# An antibody Fv against an excisionase family protein

A glycine, followed by three arginines in a row, marks the turn between two strands of the target, an excisionase family DNA-binding protein from Hyphomicrobiales.

Target sequence: MIQPRETVDVAAAPVLLHPIPNAAKILGVGRSTLYSLLDEGKLRSVYIGRRRLVPDAELKAFLARLSA

Starting antibody Fv: VH: QVQLVQSGGEVKKPGASVKVSCKASGYTSTNYLMSWVRQAPGQGLEWMGWILNVYDITNYEQKFQGRVTMTTDTSTGTAYMELRSLTSDDTAVYYCARNDVTLGGKRQKEIKEVWGQGTTVTVSS VL: DIQLTQSPDSLAVSLGERATINCKSSQSLYDDFDDDNILAWYQQKPGQPPKLLIYWASTRASGVPDRFSGSGSGTDFTLTISSLQAEDVAVYYCQQTYNLTWTFGGGTKVDIK

All structures and outcomes here are model predictions, untested by experiment. Numbering runs sequentially along each chain, not by an antibody scheme. Binder residues are marked heavy or light, and unmarked residues belong to the target.

## Contacts around L17, I48 and R51

Predict how swapping L to S at heavy position 33, in CDR-H1, affects complex formation.

Result: Complex formation is predicted to be disfavoured. The leucine rests against the target's I48, which serine only grazes. A small polar side chain probably covers this hydrophobic strand residue poorly.

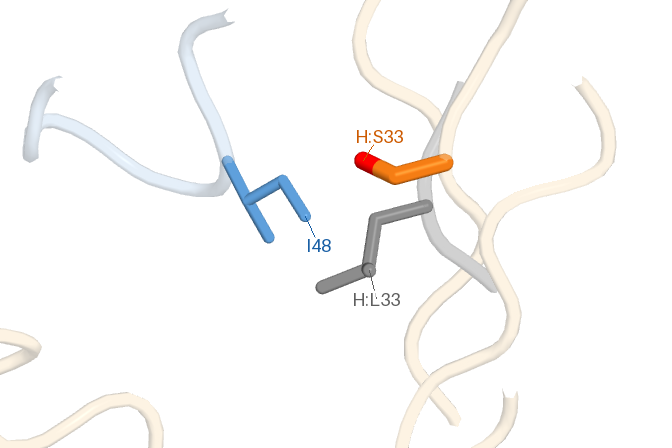
L to S at heavy position 33 beside I48, with the old side chain gray, the new one orange and the target blue. Only one of the repeated predictions is pictured each time, with dashes for its possible hydrogen bonds; some don't hold up in repeat predictions, and the text doesn't count them.

Do W to M at heavy position 50, T to I at heavy position 102 and I to D at light position 38 together strengthen binding?

Result: No, predicted binding weakens. Heavy M50 loses the tryptophan's contact with L17, heavy I102 keeps the backbone hydrogen bond to Y47, and light D38 forms a salt bridge with R51. Lost packing may outweigh the new charge pair, but the swaps cannot be judged separately.

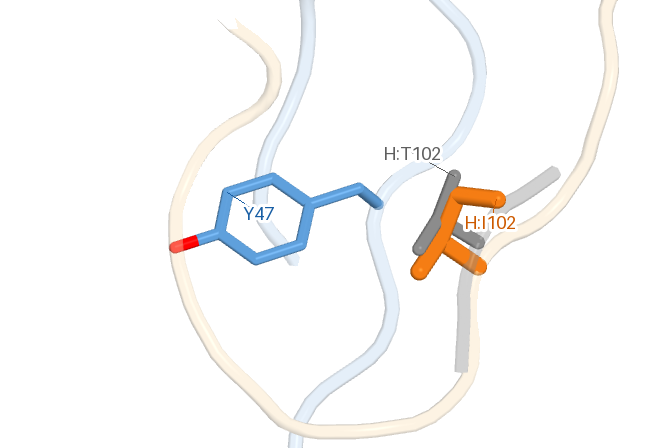
T to I at heavy position 102, beside Y47.

Assume R to Y at heavy position 107, I to Q at heavy position 111 and F to K at light position 33 are introduced. Is binding predicted to drop?

Result: Yes, it is predicted to drop. Originally, heavy R107 touches Y47 and R50, heavy I111 touches R50, and light F33 lies against I20, P21, R31 and Y35. The mutant cannot be placed reliably on the target, so its contacts offer no explanation.

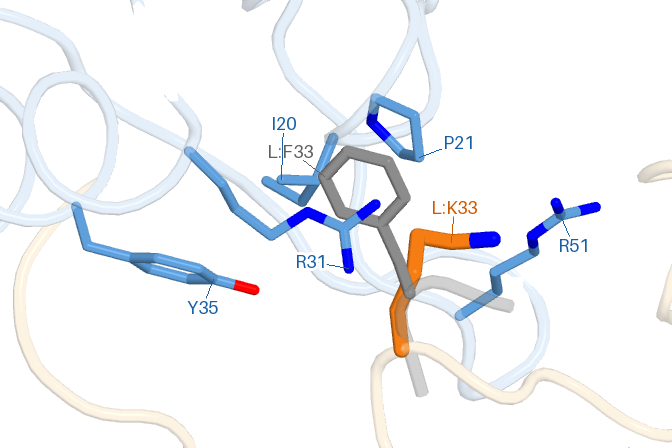
F to K at light position 33, with I20, P21, R31, Y35 and R51.

What does Y to P at light position 98, in CDR-L3, do to complex formation?

Result: The complex is predicted to be less favoured. The backbone hydrogen bond to R51 disappears, plausibly because proline restricts the backbone and has no amide hydrogen to donate.

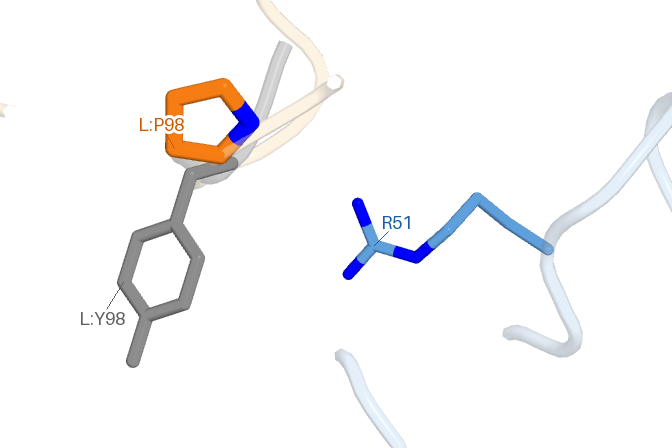
Y to P at light position 98, beside R51.

Does combining Y to N at heavy position 55, I to R at heavy position 111 and Y to F at light position 98 give stronger binding?

Result: No, predicted binding weakens greatly. Heavy Y55 originally touches V46, P55 and E58 and hydrogen-bonds to E58. Losing its ring may hurt, as may a positive charge near R50, but the mutant's placement is too uncertain to tell.

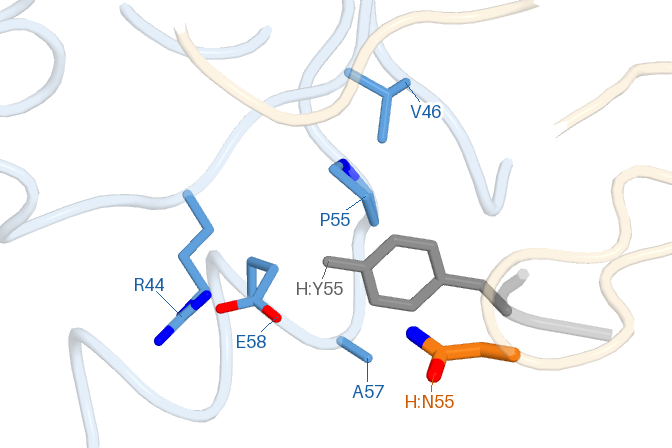
Y to N at heavy position 55, overlaid on the earlier pose, with R44, V46, P55, A57 and E58.

Suppose the swap is I to F at light position 38, in CDR-L1. Is binding expected to fall?

Result: Yes, it is expected to fall. The ring reaches R50 as well as R51, but the binder shifts and heavy R107 leaves Y47. The extra bulk may be hard to accommodate.

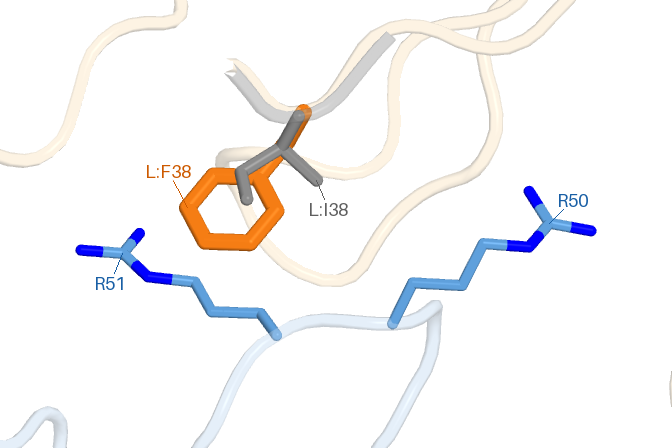
I to F at light position 38 near R50 and R51, with the earlier binder overlaid on the mutant's pose.

Predict the effect on complex formation of W to V at heavy position 50, in CDR-H2.

Result: Complex formation is predicted to be disfavoured. Valine loses L17 and only brushes L16 as the binder moves. As with methionine, a smaller side chain seems unable to replace the broad ring.

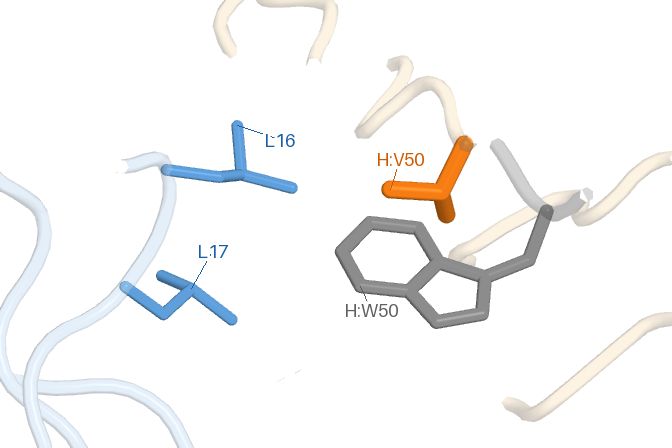
W to V at heavy position 50, with L16 and L17.

## The CDR3 loops and the helix bearing Y35

Does N to G at heavy position 99, at the base of CDR-H3, give stronger binding than the best design so far?

Result: Yes, stronger binding is predicted, and the swap is carried forward. Neither residue makes steady contact with the target. Elsewhere, heavy W50 gains I48 and heavy L103 gains R44 and E58, while heavy Y55 loses its hydrogen bond and heavy R107 leaves Y47. The benefit is presumably indirect, perhaps from the loop settling differently.

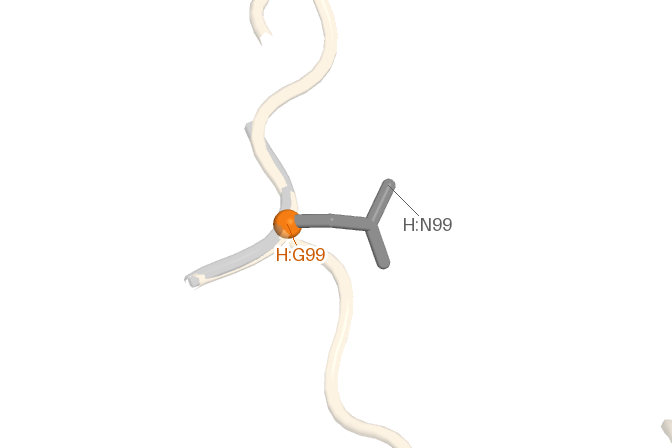
N to G at heavy position 99, with the earlier binder overlaid on the mutant's pose and no target residue near enough to draw.

Assume F to Y at light position 33 is introduced. Is binding predicted to drop?

Result: Yes, a drop is predicted. Tyrosine keeps I20 and Y35 and reaches R52, but gives up R31, L38 and the backbone hydrogen bond to Y35. The added hydroxyl may fit this helical surface poorly.

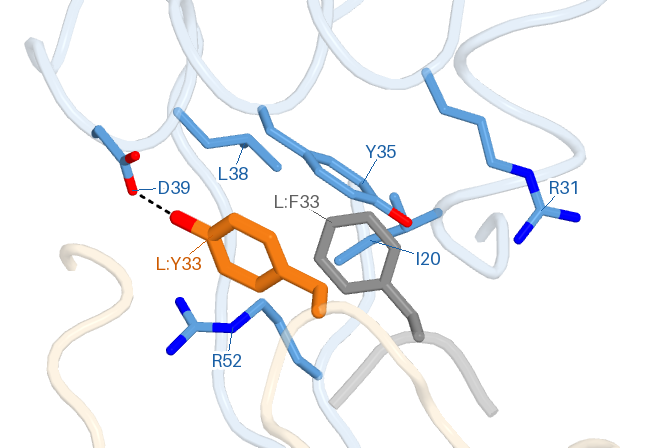
F to Y at light position 33, with I20, R31, Y35, L38, D39 and R52.

How does G to A at heavy position 105 affect complex formation?

Result: The complex is predicted to be less favoured. Alanine keeps the backbone hydrogen bond to R52 and touches L38, but heavy K106 loses its salt bridge with D39 and heavy L103 leaves E58. The methyl group may displace its loop neighbours.

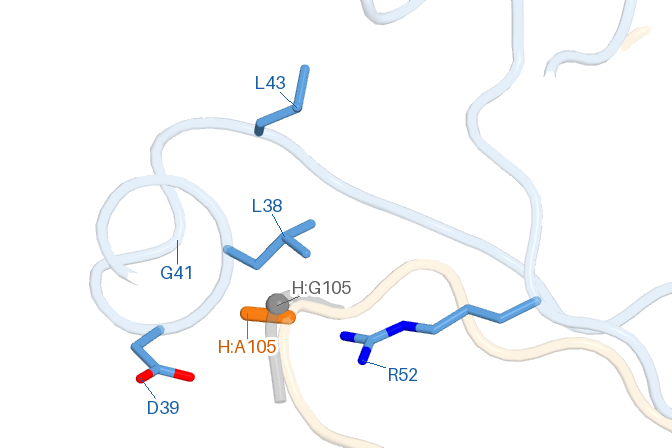
G to A at heavy position 105, with L38, D39, G41, L43 and R52.

Does T to D at light position 101, in CDR-L3, strengthen binding?

Result: Yes, predicted binding strengthens, and this swap is kept too. Neither side chain steadily touches the target, so the effect appears indirect. Heavy W50 gains L17, and hydrogen bonds link heavy Y55 to E58 and light Y98 to R51, although light L100 leaves L53.

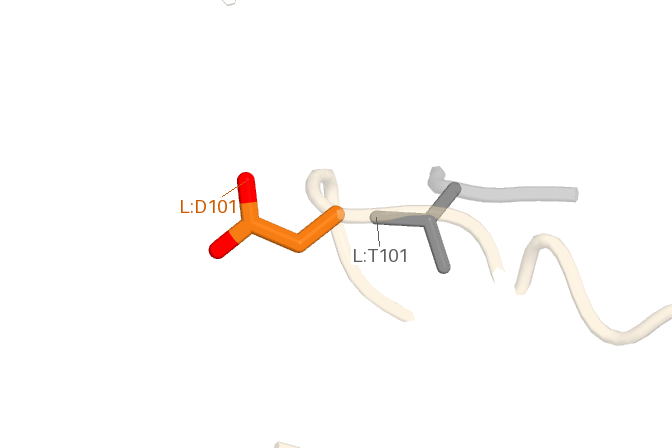
T to D at light position 101, with no target residue near enough to draw.

## The stretch from R44 to R50, and nearby E58

Suppose L to I at heavy position 103, R to P at heavy position 107 and T to S at light position 97 are combined. Is binding expected to fall?

Result: Yes, it is expected to fall. Heavy I103 keeps R44 and V46 but loses E58, heavy P107 settles against Y47 and R50, and light S97 trades the threonine's hold on G49 for a backbone hydrogen bond to R51. The binder shifts, taking heavy W50 and heavy L52 off I48, which may explain the loss.

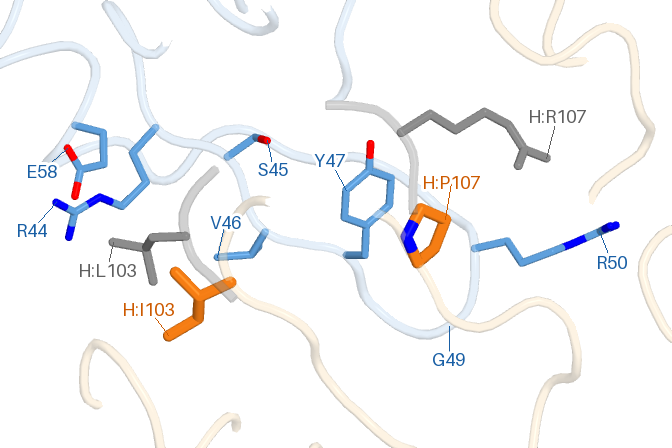
L to I at heavy position 103 and R to P at heavy position 107, with R44 through Y47, G49, R50 and E58.

Predict the outcome of G to S at heavy position 104 for complex formation.

Result: Complex formation is predicted to be essentially unaffected, and glycine stays. Serine preserves the hydrogen bonding to S45, presumably because it uses the backbone, although heavy G105 loses its bond to R52.

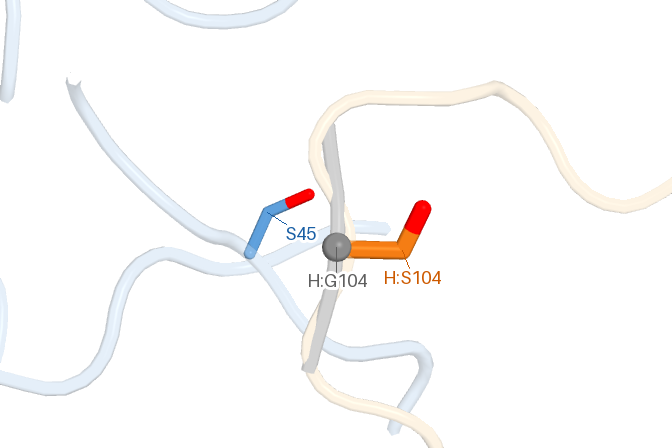
G to S at heavy position 104, beside S45.

Do W to F at heavy position 50, L to D at heavy position 103 and W to H at light position 102 bring stronger binding?

Result: No, modelled binding weakens. Heavy F50 loses L17 and I48, heavy D103 loses R44, V46 and E58, and light H102 only skims G49, where tryptophan also covers I48. A new salt bridge between light D31 and R51 apparently cannot repay so much lost packing.

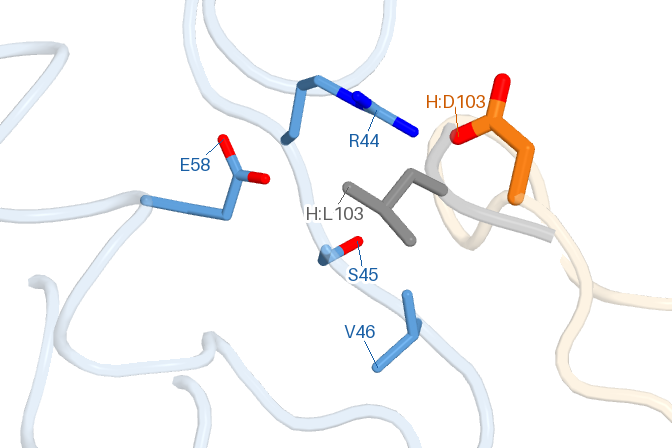
L to D at heavy position 103, with R44, S45, V46 and E58.

Assume G to E at heavy position 99, L to I at heavy position 103 and I to F at heavy position 111 are introduced. Is binding predicted to drop?

Result: No, it is predicted to rise, and all three swaps are carried forward. Heavy E99 hydrogen-bonds to the backbone of G49, heavy I103 keeps R44 and V46 while losing E58, and heavy F111 covers Y47 as well as R50. An aromatic ring suits tyrosine and arginine neighbours, but no single swap can take the credit.

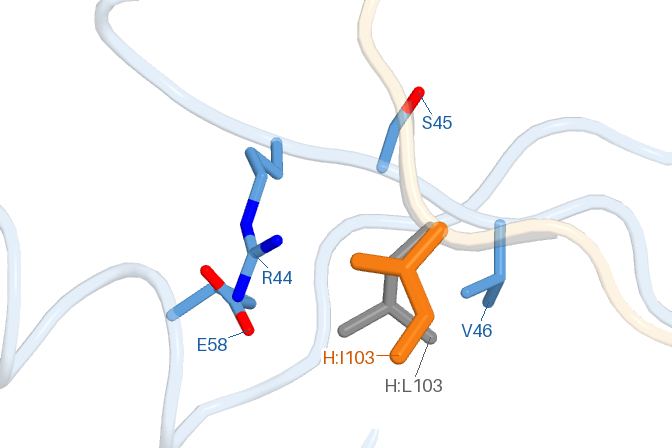
L to I at heavy position 103, with R44, S45, V46 and E58.

What does E to D at heavy position 99 do to complex formation?

Result: Little change is predicted, and glutamate stays. The shorter aspartate loses the hydrogen bond to G49 and only grazes R50, which suggests that this bond is dispensable.

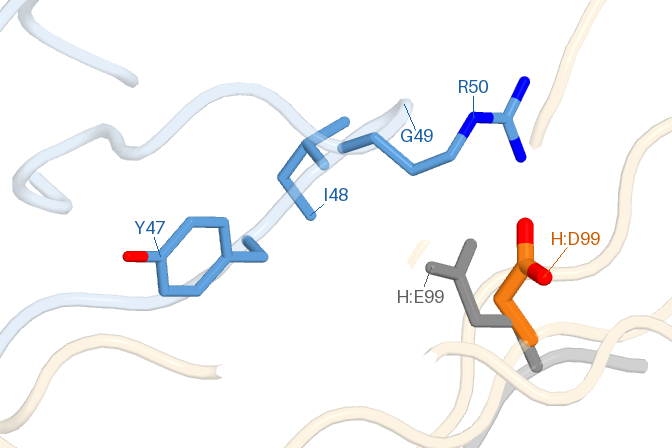
E to D at heavy position 99, with Y47, I48, G49 and R50.

Do E to Q at heavy position 99, I to V at heavy position 103 and G to S at heavy position 104 improve on the best design so far?

Result: No, predicted binding is far weaker. Heavy Q99 touches I48 instead of bonding to G49, heavy V103 loses R44 and scarcely reaches V46, and heavy S104 keeps part of the bonding to S45. The binder shifts, and heavy L33, heavy W50 and heavy L52 all leave I48. Since the serine alone is tolerated in an earlier design, the other swaps or the combination are likelier causes.

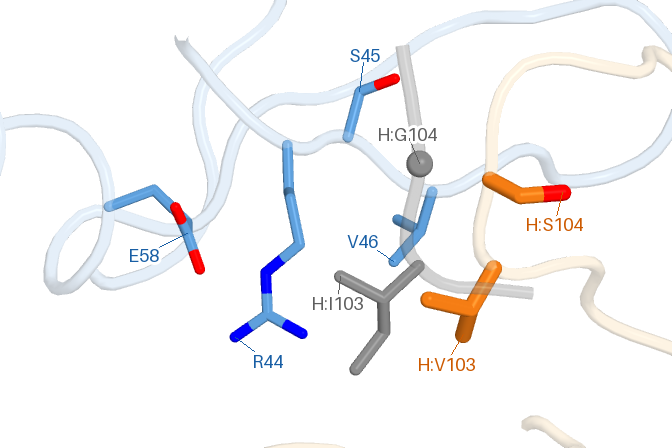
I to V at heavy position 103 and G to S at heavy position 104, with R44, S45, V46 and E58.

Suppose the swap is Y to F at heavy position 55. Is binding expected to fall?

Result: Yes, it is expected to fall. The ring keeps P55 but exchanges A57 and E58 for R44 and V46. Heavy W50 also loses L17 and I48, and heavy E113 loses its salt bridge with R50. The tyrosine's hydrogen bond to E58 probably helps position CDR-H2.

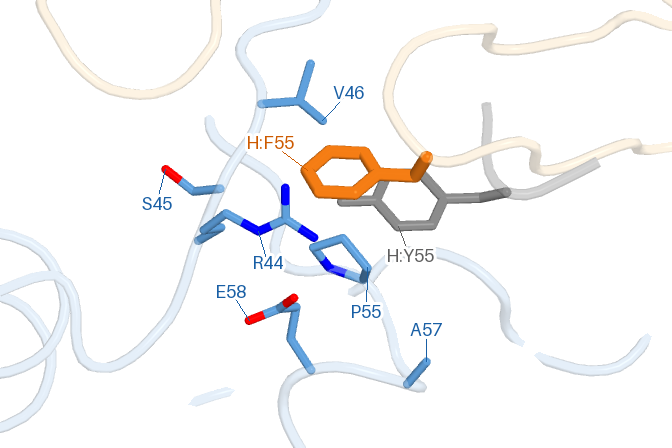
Y to F at heavy position 55, with R44, S45, V46, P55, A57 and E58.

## The whole interface

The best design overall: VH: QVQLVQSGGEVKKPGASVKVSCKASGYTSTNYLMSWVRQAPGQGLEWMGWILNVYDITNYEQKFQGRVTMTTDTSTGTAYMELRSLTSDDTAVYYCAREDVTIGGKRQKEFKEVWGQGTTVTVSS VL: DIQLTQSPDSLAVSLGERATINCKSSQSLYDDFDDDNILAWYQQKPGQPPKLLIYWASTRASGVPDRFSGSGSGTDFTLTISSLQAEDVAVYYCQQTYNLDWTFGGGTKVDIK

It carries N to E at heavy position 99 (by way of glycine), L to I at heavy position 103, I to F at heavy position 111 and T to D at light position 101. It is predicted to bind far better than the starting Fv, and its interface is modelled with confidence.

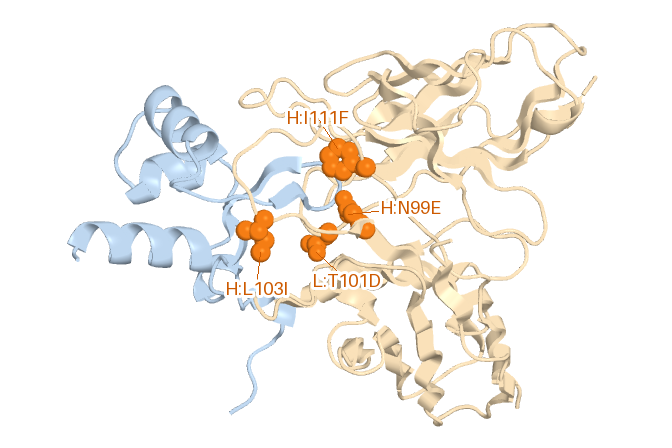
The final complex, with the target pale blue, the binder pale orange and side chains that differ from the start as orange spheres.

The predictions favour hydrophobic cover for L17 and I48, with tryptophan at heavy position 50 reaching both and leucine at heavy position 33 on I48. They favour tyrosine at heavy position 55, beside E58, but phenylalanine at light position 33, against I20, R31 and Y35.

In CDR-H3, they favour leucine or isoleucine at heavy position 103 against R44 and V46, glycine or serine at heavy position 104 bonding to S45, and glycine at heavy position 105. The best combination also has phenylalanine at heavy position 111 against Y47 and R50, and either acidic residue serves at heavy position 99. Aspartate at light position 101 appears to help without direct contact. Salt bridges to R31, D39, R50 and R52 complete the modelled interface.

The predictions argue against shrinking the hydrophobic side chains over L17 and I48, adding bulk at light position 38 or heavy position 105, and placing proline at light position 98, where the backbone bonds to R51.